Antibody design against a winged helix-turn-helix regulator

The target, a winged helix-turn-helix transcriptional regulator from Ignavibacteria, or possibly one domain of it: MMENIRFFKALCDPNRLRILKMLQTRVLCVCELTEALGLAASTVSNHCKVLKEAGFLIEKKDGKWVNYGLNPAPADERIPRFLNELDFWLADKGDSIKWQETACRVDRNVICCR

The starting antibody Fv, with heavy and light chains each numbered sequentially: VH: QVQLQQSGAEVKKPGESLKISCKGSGYNFTRFVIGWVRQMPGKGLEWMGIIIPGDSDTRYSPSFQGQVTISADKSISTAYMQWSSLKASDTAMYYCARNLGFVSPWFEENYGLWFDIWGQGTMVTVSS VL: DIQMTQSPSTLSASVGDRVTITCRASQSIKNKLAWYQQKPGKAPKLLIYQASRLRSGVPSRFSGSESGTEFTLTISSLQPDDFATYYCQQSSGKTVTFGQGTKLEIK

Co-folded model of the target and the binder:
Amino acid sequence: MMENIRFFKALCDPNRLRILKMLQTRVLCVCELTEALGLAASTVSNHCKVLKEAGFLIEKKDGKWVNYGLNPAPADERIPRFLNELDFWLADKGDSIKWQETACRVDRNVICCR
Amino acid sequence: QVQLQQSGAEVKKPGESLKISCKGSGYNFTRFVIGWVRQMPGKGLEWMGIIIPGDSDTRYSPSFQGQVTISADKSISTAYMQWSSLKASDTAMYYCARNLGFVSPWFEENYGLWFDIWGQGTMVTVSS
Amino acid sequence: DIQMTQSPSTLSASVGDRVTITCRASQSIKNKLAWYQQKPGKAPKLLIYQASRLRSGVPSRFSGSESGTEFTLTISSLQPDDFATYYCQQSSGKTVTFGQGTKLEIK
């Protein structure tokens, strides 16, 4: 029961759902997520920690960058099922498109062409 | 309902080419790895390779590298296996299967594959 | 390449029996092991993933365990529906390997 509570608690925050949607597009560092969400870096870092502890994300360091990406082999089979249906759980289909596009934009500002 | 629908049985002669298909439905096709598994008559299961349909990245079993081509057309949610020149020893049942995990850019060799959804199989018979 | 040695090849048992099927890996594969059930003419069905995680919808009489490189599938009380061929499958490293299978037959 406590593991079920952790799963649902991780999803009970709109910014964590936005992070998951953006990470469906690509790997992002804390700085990119901070820029995209307009939140403090410590707040974003804590959101990522909550999602990682629930099994949604893994973290990899690349030099000074802390990168987050979706966990490719989570122990909880509900995680891939939820990620497959994430658009349904977002309140508006416009939100799904917005966060997908935002993830692409921050990538352009840091790594790739504009 | 999540399912994988494979193309029908094939009877071929040695030296002929063949392309069989595996169509996914009821889920985001590009977001899950598709694997191919061979089962020769009366024998066990053999992994042939995988594809990530979203970017067409493939990985082959060493036993099948250069023997087959795995591909996908994400616009019609379909994965393929293709032989350029069939042999009698290719006579087998061929399954496609979907990995349980949601695709990540960090899908690496050490993360595991667990095939949770299987196609019905395509029987391929190669005889002169 | 990682070899999977599955034993026994054939197992005869009666309804209600406790049965155990074993796979041994040639090297460490951590928890990257799955168990499948296959009936004649049907596609395999995933029972257990990550060595011990029961797939939703699979009866609780099925369980998996690991000790070092040895992995065990246990059926606590055999039912008529459980007579089938069972395969283990590793997915550590770059390759996927199945065991040779265990045919579970009615005694």

The heavy chain's third binding loop, CDR-H3, lies across target strand residues 58–60 and 67–70 and reaches helical Gln24, Pro80 and Leu83. CDR-H1 meets target Gln24, Pro80 and Asn84, while the light chain, around CDR-L2, meets the target loop from Ala73 to Glu77. Every structure and binding effect described here is computed, not measured.

1. The first mutant combines heavy-chain Val103 to Pro with light-chain Tyr49 to Asn and Arg53 to Ile. We'd expect binding to be far weaker than the starting design's. In that design, Val103 grazes target Leu70, Tyr49 packs against target Ala75 and Glu77 and hydrogen-bonds to their backbones, and Arg53 rests on Ala75. The shorter Asn may not span that gap, but the mutant has no reliable pose to check.

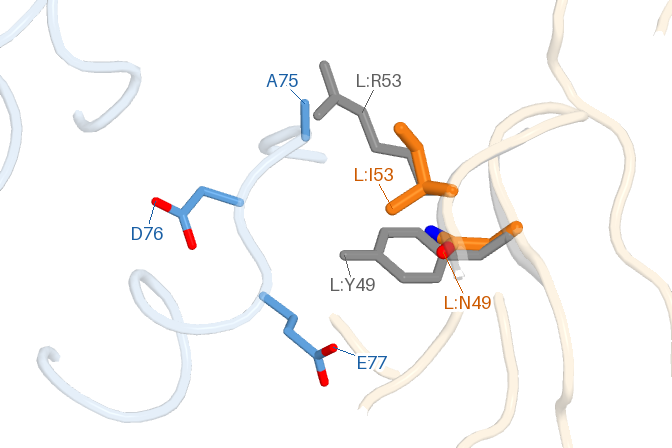
Light-chain Tyr49 to Asn and Arg53 to Ile, overlaid on the earlier pose near target Ala75 and Glu77, with old side chains gray, new ones orange and target residues blue. Throughout, dashed lines are the polar contacts of just the one model drawn; only those that persist from model to model count as bonds in the text.

2. The model suggests that heavy-chain Asn28 to Ala, with light-chain Arg53 to Tyr and Arg55 to Ile, leaves affinity much lower. Ala cannot make Asn28's side-chain hydrogen bond to the target Asn84 backbone, and Ile cannot make Arg55's salt bridge to target Glu77. Either loss could matter, as could the new ring near target Ala75; the mutant's placement is uncertain.

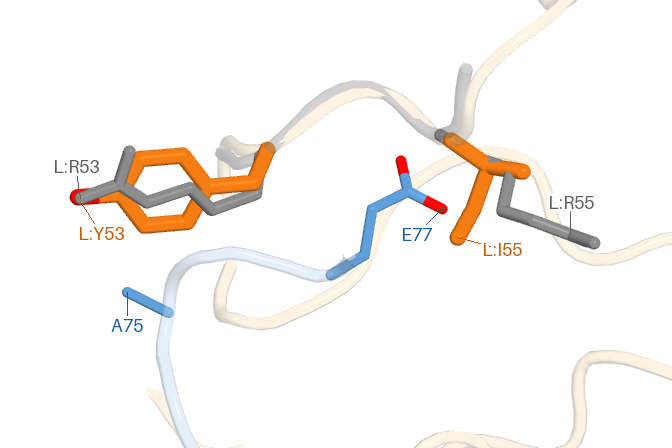
Light-chain Arg53 to Tyr and Arg55 to Ile, overlaid on the earlier pose near target Ala75 and Glu77.

3. Following heavy-chain Gly101 to Asn and Phe107 to Asp, the binder is predicted to bind far less tightly. Both original residues only brush target Pro72, with Gly101 also near Pro80. No dependable pose emerges, and such light contacts explain little. Glycine may permit a backbone turn that other residues resist.

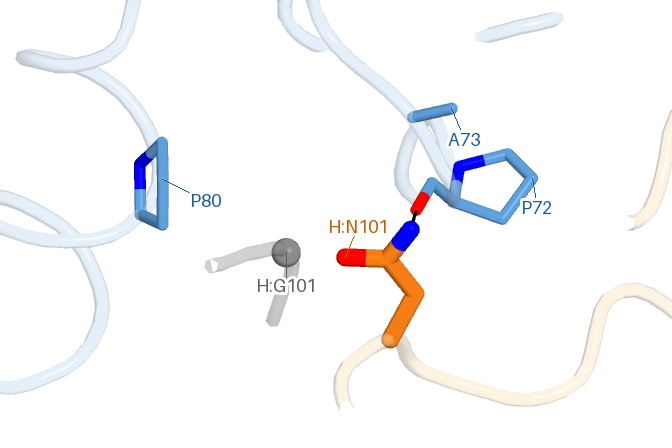
Heavy-chain Gly101 to Asn beside target Pro72, Ala73 and Pro80.

4. For heavy-chain Gly101 to Phe with Trp106 to Phe, we'd expect much weaker binding than the running best's. Trp106 covers target Val27, Ile58 to Lys60 and Asn67 to Gly69. A smaller ring might cover less, or the bulk at 101 might displace the loop. Without a settled pose, we cannot tell.

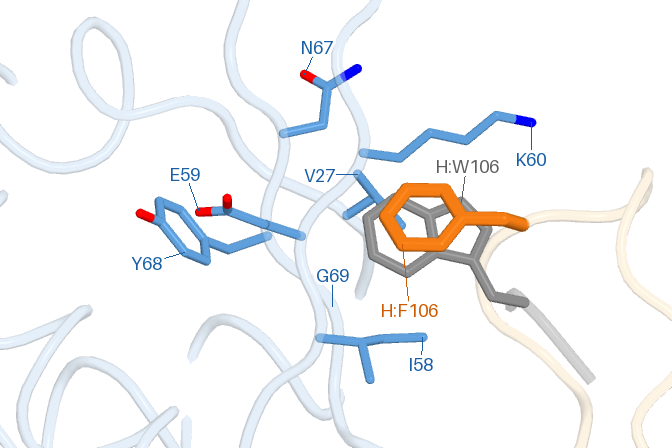
Heavy-chain Trp106 to Phe among target Val27, Ile58, Lys60 and Tyr68.

5. The model suggests that heavy-chain Phe32 to Ser and Phe107 to Asn, with light-chain Arg55 to Thr, leave affinity far lower. The complex is poorly defined. Small polar residues replace Phe32's ring against target Pro80 and Asn84, Phe107's ring near Pro72, and Arg55's charge opposite Glu77. Lost packing and lost charge pairing are both plausible causes.

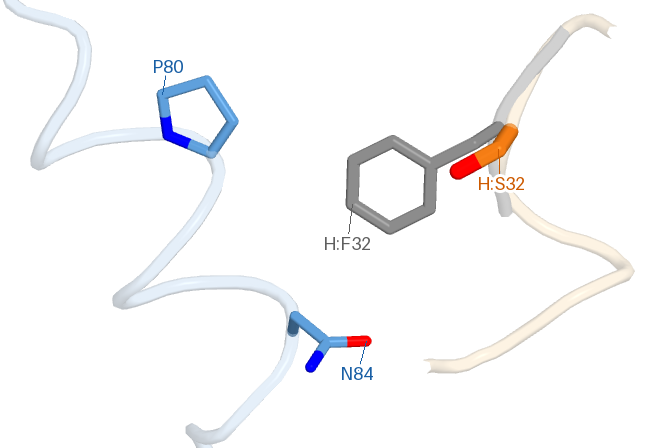
Heavy-chain Phe32 to Ser, overlaid on the earlier pose near target Pro80 and Asn84.

6. Following heavy-chain Leu100 to Arg and Gly112 to Val, the binder is predicted to bind more tightly. Arg100 keeps Leu's packing against target Glu77 and adds a hydrogen bond to the Pro74 backbone. Val112 packs on target Ala73, where Gly had no steady contact. These gains apparently outweigh three lost contacts: heavy-chain Pro105 with target Val27, Trp106 with Glu59, and Tyr111 with Ile58. Both replacements enter the running best, their separate contributions unknown.

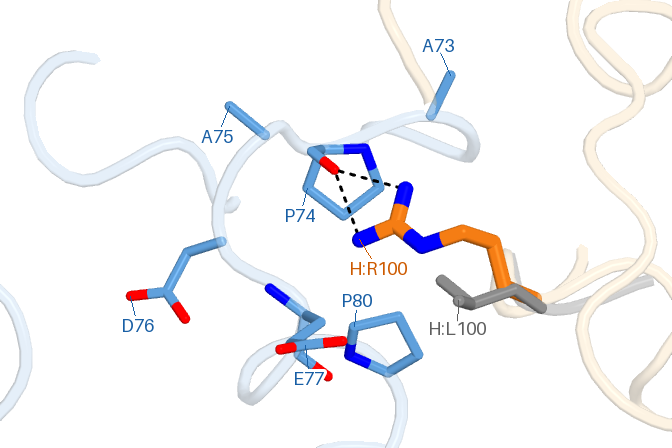
Heavy-chain Leu100 to Arg beside target Ala73, Pro74 and Glu77.

7. For heavy-chain Asn110 to Tyr with light-chain Arg53 to Lys, we'd expect binding far weaker than the running best's. Asn110 only skims target Pro72, whereas Arg53 now forms a salt bridge with target Glu3 besides resting on Ala75. Lys keeps the charge but has less reach and no flat guanidinium group. That may matter, though the mutant cannot be placed reliably.

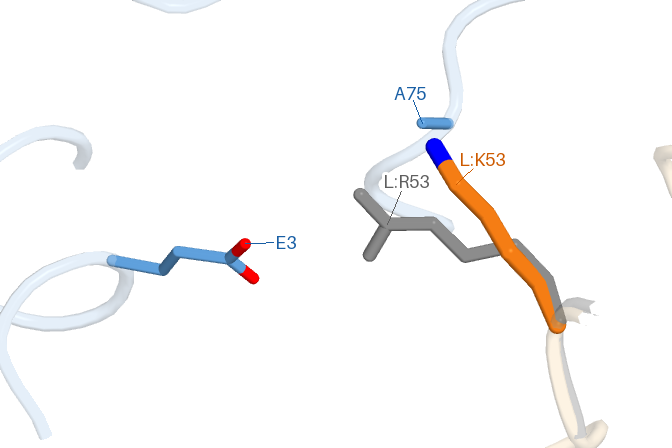
Light-chain Arg53 to Lys, overlaid on the earlier pose near target Glu3 and Ala75.

8. The model suggests that heavy-chain Gly101 to Met with light-chain Ser56 to Glu leaves affinity much lower. Ser56 hydrogen-bonds through its backbone to target Glu77, so Glu here could bring two negative charges together. Met may also crowd the space by target Pro72 and Pro80. No trustworthy pose tests either idea.

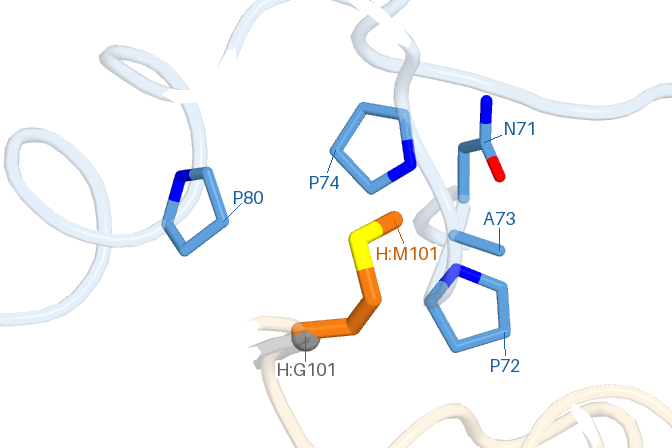
Heavy-chain Gly101 to Met, overlaid on the earlier pose near target Pro72, Ala73 and Pro80.

9. Following heavy-chain Gly101 to Gln and light-chain Tyr49 to Phe, the binder is predicted to bind far less tightly. Phe keeps the ring that lies against target Ala75 but lacks the hydroxyl for bonding to its backbone. Position 101 also gains a side chain again, and the unresolved pose leaves both replacements suspect.

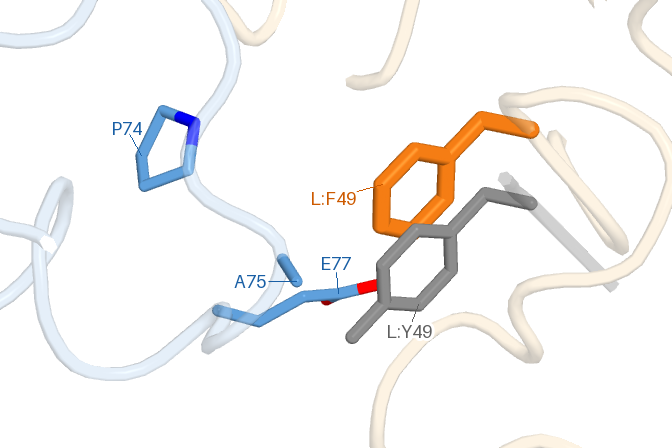
Light-chain Tyr49 to Phe beside target Pro74, Ala75 and Glu77.

10. For heavy-chain Phe102 to Tyr, Trp106 to Gly and Asn110 to Tyr, we'd expect stronger binding than the running best's. Tyr102 retains the packing on target Gln24, Leu70, Pro80, Leu83 and Asn84 and adds a hydrogen bond to Gln24. Gly106 gives up Trp's broad contact but bonds through its backbone to target Lys60. Heavy-chain Phe107 takes over the vacated surface, including target Val27 and Ile58, and Pro105 gains contact with Gln24. Tyr110 packs on target Ile58, Lys60 and Pro72. It also appeared in mutant 7, so it may need the room Trp106 leaves, or light-chain Lys53 may explain that result. All three replacements are carried forward.

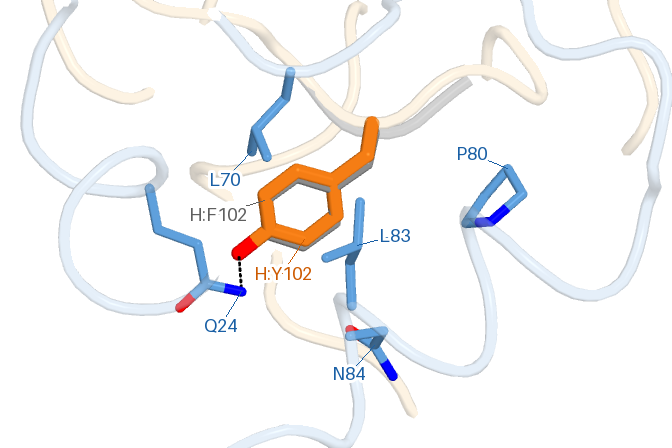
Heavy-chain Phe102 to Tyr among target Gln24, Leu70, Pro80, Leu83 and Asn84.

11. The model suggests that heavy-chain Phe32 to Ile, Tyr102 to His and Gly106 to Asp leave affinity far lower. Ile and His offer less surface than the two rings that meet target Pro80 and Asn84. Asp might attract target Lys60 but could distort the backbone that bonds to it. These remain guesses, as the binding mode is unclear.

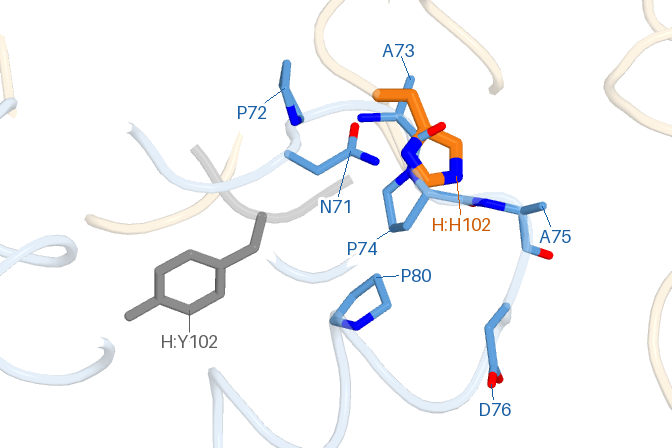
Heavy-chain Tyr102 to His, overlaid on the earlier pose near target Pro72, Pro74 and Pro80.

12. Following heavy-chain Tyr27 to Trp and Tyr102 to Leu, the binder is predicted to bind much less tightly. Either ring at 27 makes only marginal contact with target Asn84. Leu102 still packs on target Leu70, Pro80 and Leu83 but loses Gln24, hydrogen bond included, and Asn84. Heavy-chain Arg31 shifts its hydrogen bond from the Gln24 backbone to the side chain. Leu appears to fill the greasy centre without reaching the polar rim, although Trp27 may also contribute.

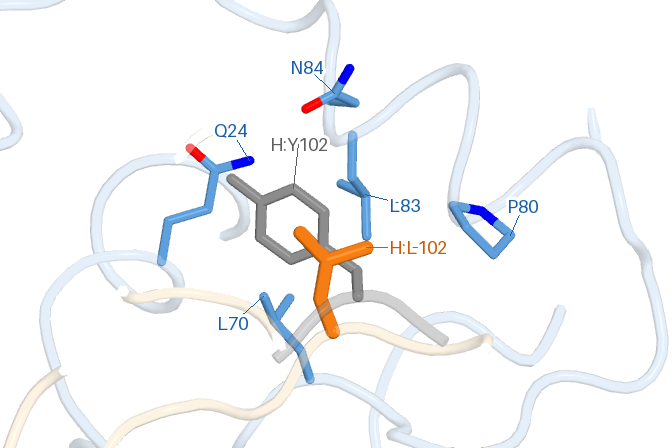
Heavy-chain Tyr102 to Leu among target Gln24, Leu70, Pro80, Leu83 and Asn84.

13. For heavy-chain Gly101 to Thr with light-chain Arg55 to Asn and Ser56 to Thr, we'd expect far weaker binding than the running best's. Arg55 by now hardly meets target Glu77, and Ser56's bond to it uses backbone that Thr shares. These contacts do not explain the result, and no firm pose is found. Suspicion returns to position 101, near target Pro72 and Pro80.

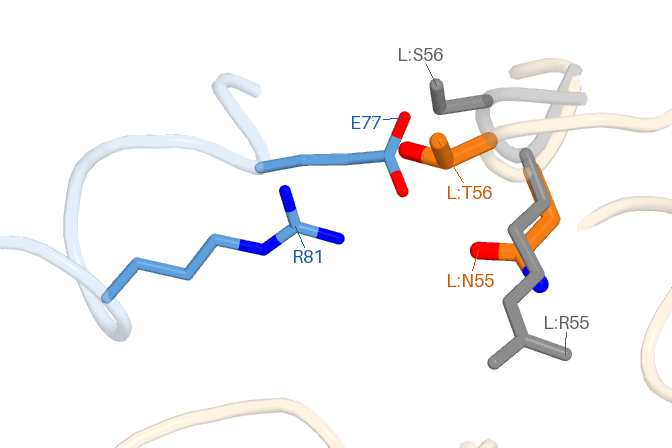
Light-chain Arg55 to Asn and Ser56 to Thr, overlaid on the earlier pose near target Glu77 and Arg81.

14. The model suggests that heavy-chain Tyr27 to Trp, Asn28 to Arg and Tyr111 to Phe leave affinity much lower. Trp27 again just grazes target Asn84, and Phe111 preserves the packing on Pro72. Arg28 keeps only the backbone's share of Asn28's two hydrogen bonds with target Asn84, and puts a positive charge near target Lys21. Repulsion may help explain why heavy-chain Phe32 loses contact with Asn84, and Tyr102 with Pro80 and Asn84.

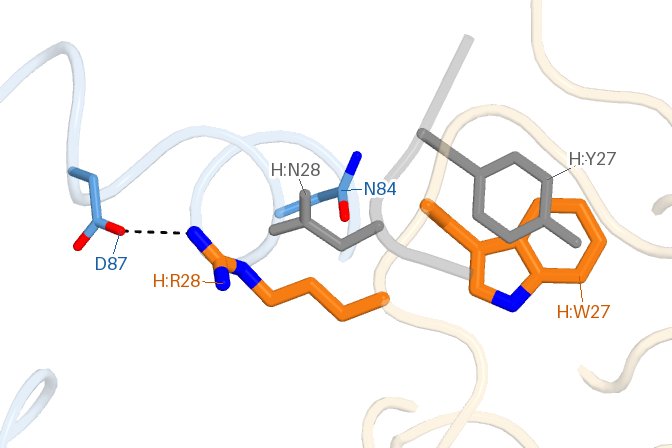
Heavy-chain Asn28 to Arg and Tyr27 to Trp beside target Asn84 and Asp87.

15. Following heavy-chain Arg31 to Tyr, Val103 to Leu and Gly106 to Trp, the binder is predicted to bind far less tightly. Arg31's hydrogen bond to the target Gln24 backbone is at risk, while Val103 has little contact with Leu70 to lose. The restored Trp may compete for space now used by heavy-chain Phe107 and Tyr110, but the pose is too uncertain to say.

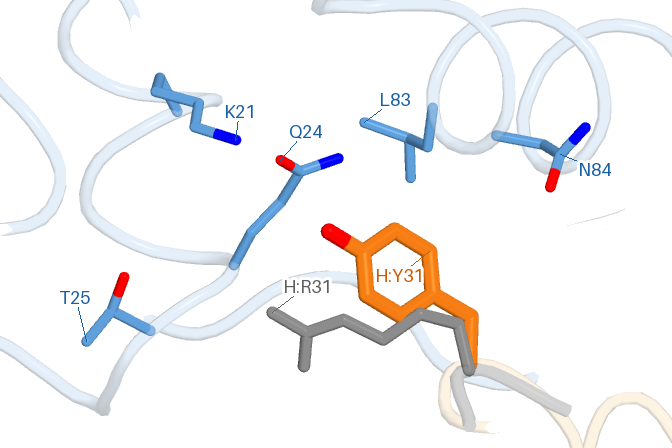
Heavy-chain Arg31 to Tyr, overlaid on the earlier pose near target Lys21, Gln24 and Thr25.

The best design overall is mutant 10, carrying heavy-chain Arg100, Tyr102, Gly106, Tyr110 and Val112. Its interface is confidently modelled, and its predicted binding is far stronger than the starting design's.

Its sequence: VH: QVQLQQSGAEVKKPGESLKISCKGSGYNFTRFVIGWVRQMPGKGLEWMGIIIPGDSDTRYSPSFQGQVTISADKSISTAYMQWSSLKASDTAMYYCARNRGYVSPGFEEYYVLWFDIWGQGTMVTVSS VL: DIQMTQSPSTLSASVGDRVTITCRASQSIKNKLAWYQQKPGKAPKLLIYQASRLRSGVPSRFSGSESGTEFTLTISSLQPDDFATYYCQQSSGKTVTFGQGTKLEIK

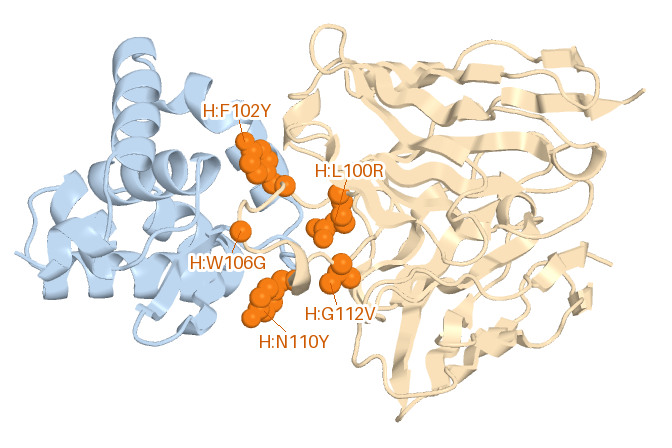
The final complex, with the target pale blue, the binder pale orange and changed side chains as orange spheres.

The predictions favor a CDR-H3 that covers two target surfaces with aromatic rings. Heavy-chain Tyr102 packs on target Leu70, Pro80 and Leu83 and hydrogen-bonds to Gln24, with Phe32 alongside. Heavy-chain Phe107 and Tyr110 cover the strands around target Ile58 and Lys60, with Gly106 apparently making room and Glu109 pairing with Lys60. Along target residues 70–74, heavy-chain Ser104 and Arg100 bond to backbone, while Tyr111 and Val112 supply nonpolar packing.

At the edges, they favor keeping the polar partners: heavy-chain Asn28 for target Asn84 and Arg31 for Gln24, and light-chain Tyr49 for Ala75, Arg53 for Glu3 and Ser56 for Glu77. They argue against any side chain at heavy-chain 101, smaller residues at 32 or 102, and like charges near target Lys21 or Glu77. Every mutant carries several replacements, so these preferences are inferred from combinations.